# Reading a Binder Interface on the RelE Toxin

Target, the addiction module toxin RelE from bacteria: MFAIEFTPEAKDDLGWFKKNERKLILDGIEANLRYEPTVITANRKQLRPNRTAKWELRIDRYRVFYDVTSVVQIVSIEAVGLKLRNKLYFRGKERQL

Starting binder, a 63-residue minibinder: DEWEILFLELRAIYVIARRKGNKAGMEKVEALFKLAKEELEKGDDEESAEEIFKKAIEILENL

Here is the predicted structure of the unmutated complex.
């Protein structure tokens, strides 16, 4: 079972969402990243090289960007964004990875 | 259980080493984590976990 860590950036991103949205995101992280976080599924994909993360988890309209240190079984949540009209937003600001 | 506590401690020490930029410390924890997994798979007792824990504390003290 993988341990899940949140970076300061990811914690700030999560603070921008409403309480019910944070619960949905955190529940999705727990359900999808505790086991086999590097297995590609409908909701988990590997990203092209970028400065944010190597992996993306899709939860509804939310996007969770994470890295995995498999040797010590750690998932690091790097950022949490909102996908709206095919654009990605972090704390209300559009950003491309 | 004592193995679960050990794995939590090893991960915590790894995070500390990474925040400090201590790559040698990170590598030592990685090796010790691998050893702990191998020993648990053999069905070894809490005595093995205690010995590995002592090594983990040595790594932490030298970060």
């Amino acid at each position: 079972m993988f341990a899940i860590e949140f970076t300061p950036e990811a914690k700030d991103d999560l603070g921008w969402f409403k309480k019910n949205e944070r619960k949905l995101i955190l529940d999705g992280i727990e359900a999808n990243l505790r086991y086999e976080p590097t297995v590609i599924t409908a909701n988990r994909k590997q990203l092209r090289p970028n400065r944010t993360a190597k992996w993306e988890l899709r939860i509804d309209r939310y996007r969770v960007f994470y890295d995995v240190t498999s040797v010590v079984q750690i998932v690091s949540i790097e950022a949490v964004g909102l996908k709206l009209r095919n654009k990605l937003y972090f704390r209300g600001k559009e950003r491309q990875l | 259980d004592e193995w679960e506590i050990l794995f939590l401690e090893l991960r915590a020490i790894y995070v500390i080493a990474r925040r400090k930029g201590n790559k040698a410390g990170m590598e030592k924890v990685e090796a010790l984590f691998k050893l702990a997994k191998e020993e648990l798979e053999k069905g070894d007792d809490e005595e093995s976990a205690e010995e590995i824990f002592k090594k983990a504390i040595e790594i932490l003290e030298n970060l």

RelE is the toxin half of a bacterial toxin–antitoxin pair. The patch of interest here is largely strand, running through Ala3, Glu5 and Phe6 and then from Asp67 to Glu78, with Thr7 and Pro8 close by. It mixes greasy side chains (Val71, Val72, Ile74) with polar ones (Thr69, Gln73, Ser76) and acids (Glu5, Asp67, Glu78).

The structures here are computer models of target and binder together, and every binding outcome is predicted from them, not measured.

The starting binder meets this patch with two helices. From helix 1, Arg11 packs against the target's Ala3 and Ile74 and hydrogen-bonds to Gln73 and to the backbone of Val72. Tyr14 lies on Thr69, Val72 and Ile74, and Val15 rests on Glu5. From helix 2, Glu30 packs on Val71 and Phe33 on Val72. This design is the first baseline; a variant replaces it only if it is predicted to bind better.

## 1. Arg11, Tyr14 and Phe33

Label the variant carrying Arg11 to Lys, Tyr14 to Met and Phe33 to Val as gain, loss or neutral with respect to binding.

Prediction: Loss. The baseline stays as it is. All three swaps fall on contact residues: Arg11 on Ala3, Val72, Gln73 and Ile74, Tyr14 on Thr69, Val72 and Ile74, and Phe33 on Val72. The model gives no reliable placement for the new side chains, so their contacts can't be read. Two aromatic rings disappear together, which may cost packing on the greasy part of the target, but the swaps can't be judged separately.

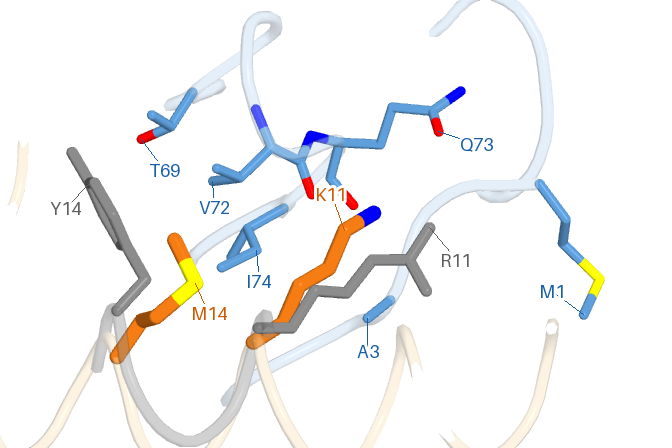
Close-up of Arg11 to Lys and Tyr14 to Met, laid onto the earlier design's pose, with the old side chains gray, the new ones orange and the target's residues, including Ala3, Thr69, Val72 and Ile74, blue. These views use one predicted model apiece and draw its polar contacts as dashes; some don't hold up in repeat predictions, and the text doesn't count them.

## 2. Val15, Arg18 and Phe33

How does combining Val15 to Ser, Arg18 to Tyr and Phe33 to Arg alter the way the binder recognises the target?

Prediction: Recognition worsens, and the baseline is kept. Before the swaps, Val15 packs on the target's Glu5, Phe33 packs on Val72, and Arg18 only grazes Ser76. Afterwards none of the three new side chains has a dependable position. Placing a charged Arg where Phe33 met a greasy valine is a plausible cost, though the other two swaps could share the blame.

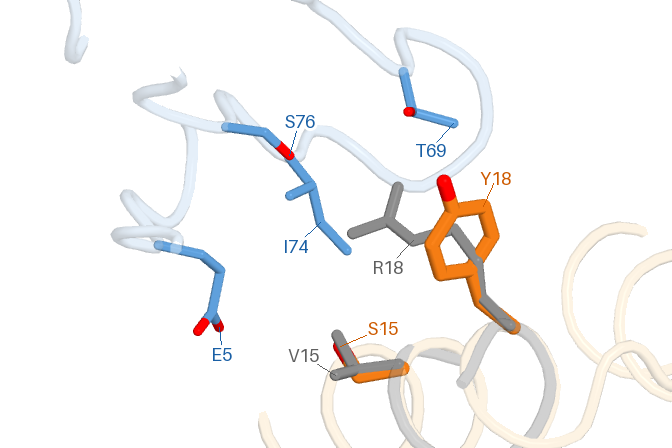
Close-up of Val15 to Ser and Arg18 to Tyr, laid onto the earlier design's pose, with the target's Glu5, Thr69, Ile74 and Ser76.

## 3. Glu30 to Tyr

Quick question: does Glu30 to Tyr make the binder bind the target better?

Prediction: No, it binds worse. Glu30, on helix 2, packs on the target's Val71 in the baseline, which carries on unchanged. The modelled position of Tyr30 is too uncertain to say what it touches. As this is a single swap, the loss belongs to it. Tyr is bulkier than Glu and has no negative charge; either difference may matter, and the contacts don't say which.

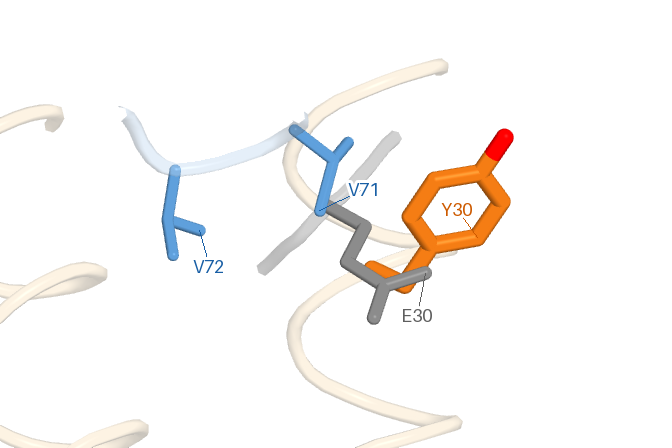
Close-up of Glu30 to Tyr with the target's Val71 and Val72.

## 4. Glu30 to Asp

Label the Glu30 to Asp variant as gain, loss or neutral with respect to binding.

Prediction: Loss. The baseline again holds. This swap keeps the negative charge and shortens the side chain, so charge alone doesn't satisfy this position. Glu30 packs on the target's Val71, and a likely reason for the loss is that the shorter Asp offers less surface to the valine. The model doesn't place Asp30 firmly enough to confirm this.

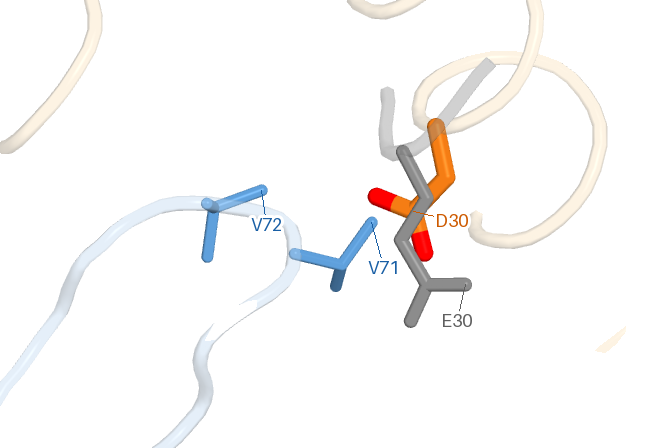
Close-up of Glu30 to Asp, laid onto the earlier design's pose, with the target's Val71 and Val72.

## 5. Arg11, Arg18 and Lys37

How does the variant with Arg11 to Glu, Arg18 to Tyr and Lys37 to Met alter the way the binder recognises the target?

Prediction: Recognition worsens, so none of these swaps is carried forward. Arg11 has the most to lose: it packs on the target's Ala3 and Ile74 and hydrogen-bonds to Gln73 and the backbone of Val72. Arg18 and Lys37 make only slight contact, with Ser76 and Gln73 respectively. The new contacts are not resolved. Two positive charges vanish and a negative one arrives near a patch that contains acids, which may be unfavorable, but the trial doesn't separate the three swaps.

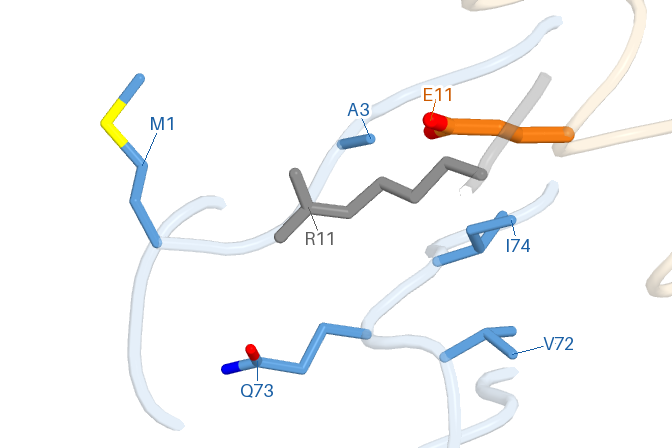
Close-up of Arg11 to Glu with target residues including Ala3, Val72, Gln73 and Ile74.

## 6. Tyr14 to Met

Quick question: does Tyr14 to Met make the binder bind the target better?

Prediction: No, binding goes down, and the baseline keeps its Tyr. Tyr14 sits mid-helix 1 and packs across the target's Thr69, Val72 and Ile74. Met is also greasy, but it is flexible and has no ring. With only one swap made, the loss is its own, and the missing flat aromatic surface is a reasonable explanation. Met14 has no trustworthy placement in the model.

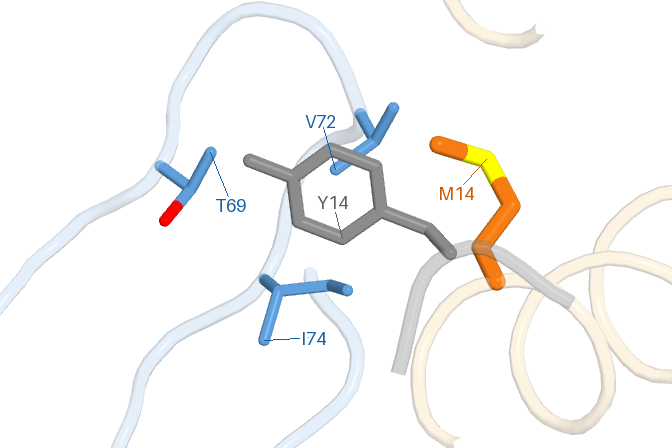
Close-up of Tyr14 to Met, laid onto the earlier design's pose, with the target's Thr69, Val72 and Ile74.

## 7. Arg11, Glu30 and Phe33

Label the variant with Arg11 to Val, Glu30 to Ile and Phe33 to Asn as gain, loss or neutral with respect to binding.

Prediction: Loss. The baseline is untouched. Arg11 gives up a side chain that hydrogen-bonds to the target's Gln73 and the backbone of Val72, and Val has no polar group to replace it. Glu30 and Phe33, which pack on Val71 and Val72, change in the opposite sense to each other: one becomes greasy, the other polar. Where the new side chains settle is unclear, and the loss can't be assigned to any one of them.

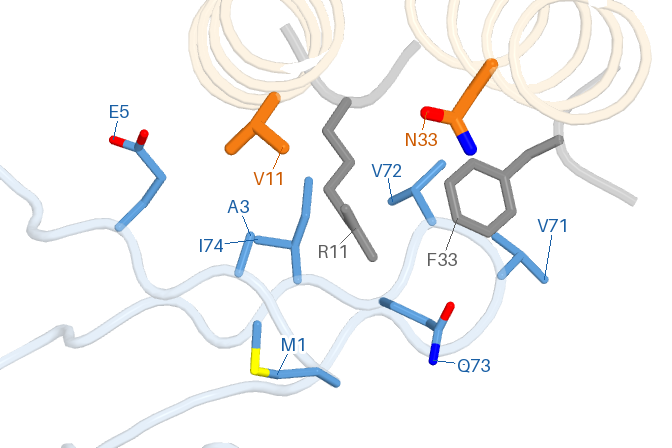
Close-up of Arg11 to Val and Phe33 to Asn with target residues including Ala3, Val71, Val72, Gln73 and Ile74.

## 8. Arg18 to Gln

How does Arg18 to Gln alter the way the binder recognises the target?

Prediction: Recognition worsens, and Arg18 stays in the baseline. In this baseline Arg18 makes only a glancing contact with the target's Ser76, which is too little to explain the result. Gln is polar but uncharged, so the lost positive charge may be what counts. The pose of Gln18 is too uncertain to test that idea.

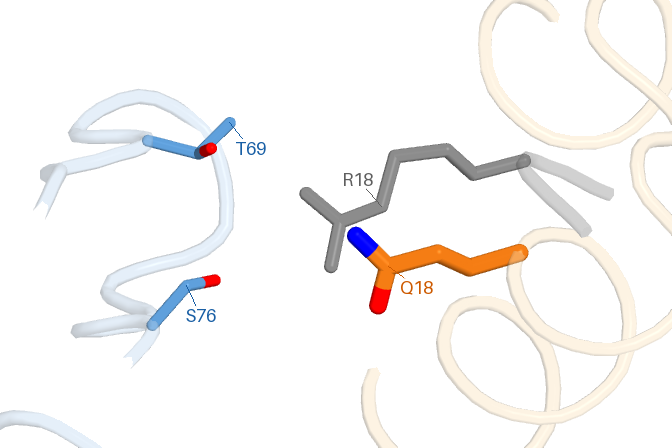
Close-up of Arg18 to Gln with the target's Thr69 and Ser76.

## 9. Trp3, Tyr14 and Glu50

Quick question: does combining Trp3 to Tyr, Tyr14 to Phe and Glu50 to Arg make the binder bind the target better?

Prediction: No, it binds worse. The baseline remains the starting design. Of the three, only Tyr14 touches the target steadily, on Thr69, Val72 and Ile74; Trp3 on helix 1 and Glu50 on helix 3 do not. Phe keeps the ring and drops the hydroxyl, but the other swaps could act through the binder's own fold. The contacts don't settle which is responsible.

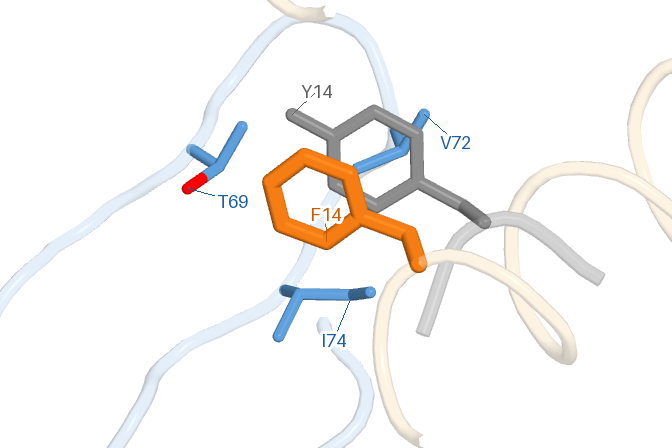
Close-up of Tyr14 to Phe with the target's Thr69, Val72 and Ile74.

## 10. Tyr14 to Trp

Label the Tyr14 to Trp variant as gain, loss or neutral with respect to binding.

Prediction: Gain, and a large one. Trp14 becomes part of the new baseline. It packs on the same target residues as Tyr14 did: Thr69, Val72 and Ile74. Elsewhere, the binder's Arg19 now packs on Pro8, and Glu30 reaches Val72. The larger aromatic surface of Trp probably suits this greasy stretch better than Tyr does.

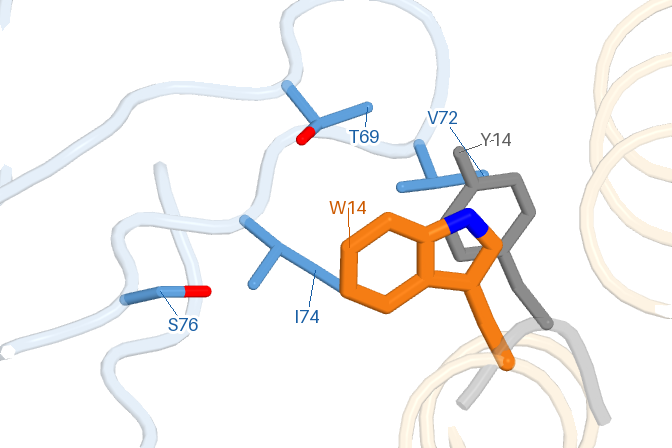
Close-up of Tyr14 to Trp with the target's Thr69, Val72, Ile74 and Ser76.

## 11. Trp14, Glu30 and Phe33

How does the variant with Trp14 to Glu, Glu30 to Leu and Phe33 to Ala alter the way the binder recognises the target?

Prediction: Recognition worsens by a wide margin, and the baseline keeps Trp14. That residue packs on the target's Thr69, Val72 and Ile74, while Glu30 packs on Val71 and Val72 and Phe33 on Val72. No replacement has a dependable pose. Swapping a broad aromatic for a charged Glu against valine and isoleucine is a likely contributor, but all three contact positions change at once.

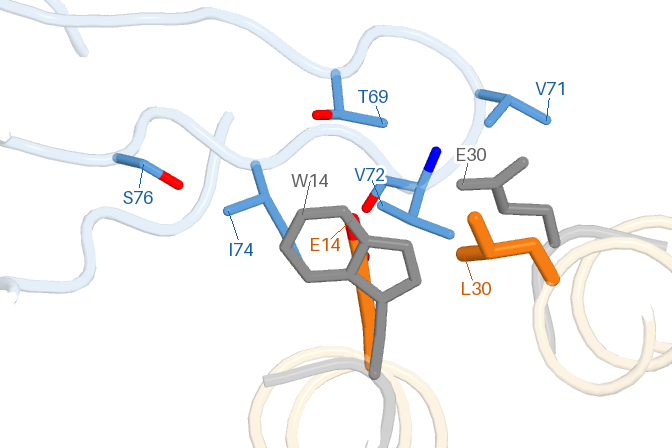
Close-up of Trp14 to Glu and Glu30 to Leu, laid onto the earlier design's pose, with target residues including Thr69, Val71, Val72 and Ile74.

## 12. Glu9, Lys34 and Lys37

Quick question: does combining Glu9 to Leu, Lys34 to Met and Lys37 to Gln make the binder bind the target better?

Prediction: Yes, binding goes up, and all three swaps join the baseline. Lys34 had no steady contact, whereas Met34 packs on the target's Val71, a sensible match of greasy with greasy. Gln37 still touches Gln73 lightly and now brushes Val71 too. Residue 9 makes no steady target contact before or after. Met34 shows the clearest new contact, yet the gain belongs to the set.

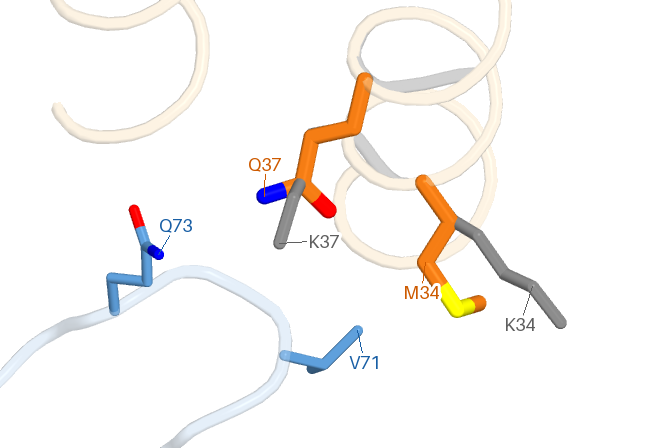
Close-up of Lys34 to Met and Lys37 to Gln with the target's Val71 and Gln73.

## 13. Arg11 to Gln

Label the Arg11 to Gln variant as gain, loss or neutral with respect to binding.

Prediction: Gain. Gln11 is carried forward. In the preceding baseline, Arg11 packs on the target's Ile74 and hydrogen-bonds to Gln73 and the backbone of Val72. Gln11 keeps the packing, and its side chain hydrogen-bonds to the backbone of both Val72 and Gln73. A neutral polar group may serve here without the cost of placing a full charge against the target.

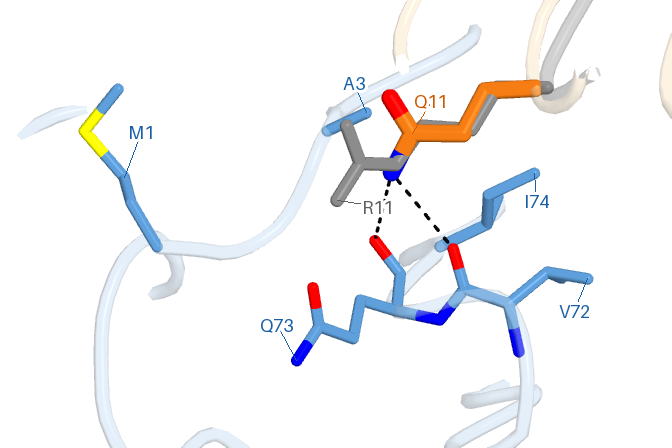
Close-up of Arg11 to Gln with target residues including Ala3, Val72, Gln73 and Ile74.

## 14. Gln11, Arg18 and Arg19

How does combining Gln11 to Met, Arg18 to Asn and Arg19 to Glu alter the way the binder recognises the target?

Prediction: Recognition is far worse, and the baseline stands. By this stage Arg18 forms salt bridges with the target's Glu5 and Glu78 and a hydrogen bond to Ser76. Arg19 pairs with Glu5, hydrogen-bonds to the backbone of Phe6 and packs on Pro8. The variant removes both positive charges and sets a Glu near the target's acids, where repulsion is likely. Gln11's hydrogen bonds are also at risk, so the damage can't be divided among the swaps.

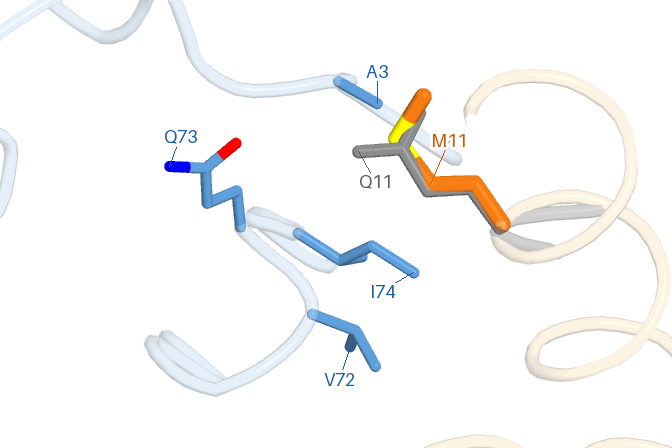
Close-up of Gln11 to Met, laid onto the earlier design's pose, with the target's Ala3, Val72, Gln73 and Ile74.

## 15. Arg18 to Leu

Quick question: does Arg18 to Leu make the binder bind the target better?

Prediction: No, it binds much worse, so Arg18 remains. The salt bridges to the target's Glu5 and Glu78 and the hydrogen bond to Ser76 all go, leaving Leu18 with a faint touch on Glu5. The neighboring Arg19 also loses its packing on Pro8. Here the swap stands alone, and the likely reason is that a greasy side chain can't answer two acids.

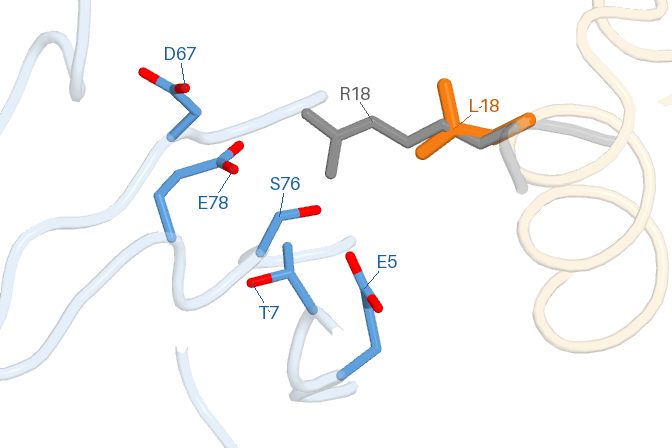
Close-up of Arg18 to Leu with target residues including Glu5, Ser76 and Glu78.

## 16. Val15, Arg18 and Arg19

Label the variant with Val15 to Ile, Arg18 to Lys and Arg19 to Ser as gain, loss or neutral with respect to binding.

Prediction: Loss. The baseline doesn't change. Ile15 still packs on the target's Glu5 and adds Ile74, while Lys18 keeps the salt bridges to Glu5 and Glu78 and the hydrogen bond to Ser76. Ser19, by contrast, has no steady contact, where Arg19 had reached Glu5, Phe6 and Pro8. Those missing contacts are the visible deficit, although this trial alone doesn't prove that they cause the loss.

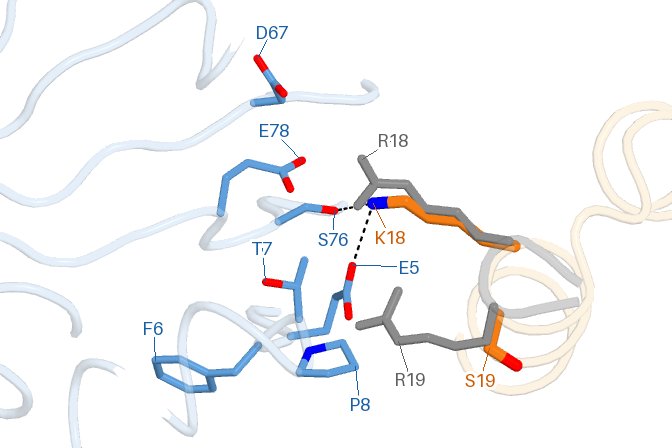
Close-up of Arg18 to Lys and Arg19 to Ser with target residues including Glu5, Phe6, Pro8, Ser76 and Glu78.

## 17. Arg19 to Asn

How does Arg19 to Asn alter the way the binder recognises the target?

Prediction: Recognition worsens greatly, and Arg19 is retained. The salt bridge to the target's Glu5, the hydrogen bond to the backbone of Phe6 and the packing on Pro8 all disappear, and Asn19 finds no steady contact instead. This is a single swap, so the large loss is its own. Asn is shorter and uncharged, which probably leaves it unable to do the work of Arg.

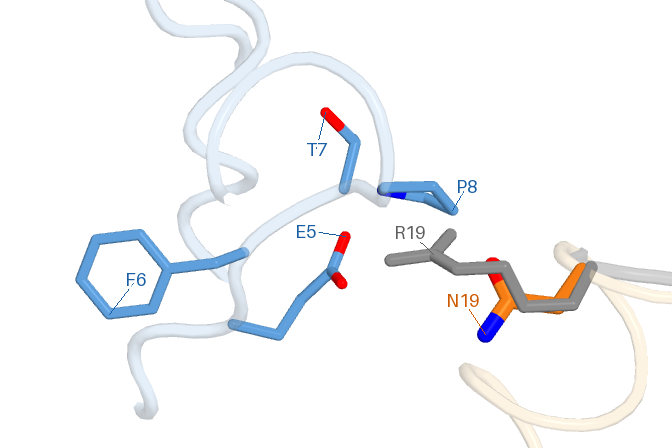
Close-up of Arg19 to Asn with the target's Glu5, Phe6, Thr7 and Pro8.

## The best design and what the target wants

The overall best is the variant from trial 13, which combines Tyr14 to Trp, Glu9 to Leu, Lys34 to Met, Lys37 to Gln and Arg11 to Gln. It is predicted to bind far better than the starting design, and its modelled interface is confident.

Final binder: DEWEILFLLLQAIWVIARRKGNKAGMEKVEALFMLAQEELEKGDDEESAEEIFKKAIEILENL

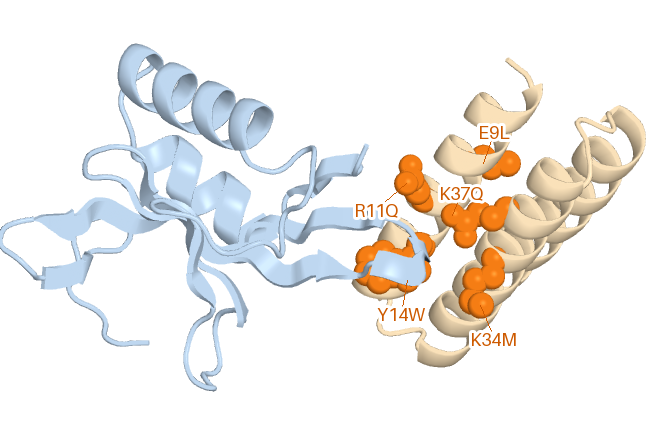
The whole final complex, with the target pale blue, the binder pale orange and the side chains that differ from the start shown as orange spheres.

The predictions favor a broad aromatic at position 14, lying over the target's Thr69, Val72 and Ile74. Trp is preferred to Tyr, and Met loses on its own; Phe and Glu appear only in losing combinations.

Beside it, positions 18 and 19 call for Arg to meet the target's acids. Arg18 serves Glu5, Ser76 and Glu78, and both Gln and Leu lose there singly. Lys keeps the same contacts, but only in a losing combination, so its own worth is open. Arg19 serves Glu5, Phe6 and Pro8, and Asn alone is costly.

Position 11 favors a neutral polar side chain that can hydrogen-bond to the backbone of Val72 and Gln73. Gln beats Arg directly; Lys, Glu, Val and Met were never tried there alone.

On helix 2, Glu is favored at position 30, over Val71 and Val72, since Tyr and Asp each lose. Phe33 packs on Val71, Val72 and Gln73 in the final model, and each of its replacements sits in a losing combination. Met34 adds greasy contact with Val71, though its gain is shared with the swaps at 9 and 37. Val15 rests on Glu5, and its alternatives are likewise untested alone.

What the predictions advise against is giving up the positive charges that face Glu5 and Glu78, or trading the aromatic at position 14 for something without a ring.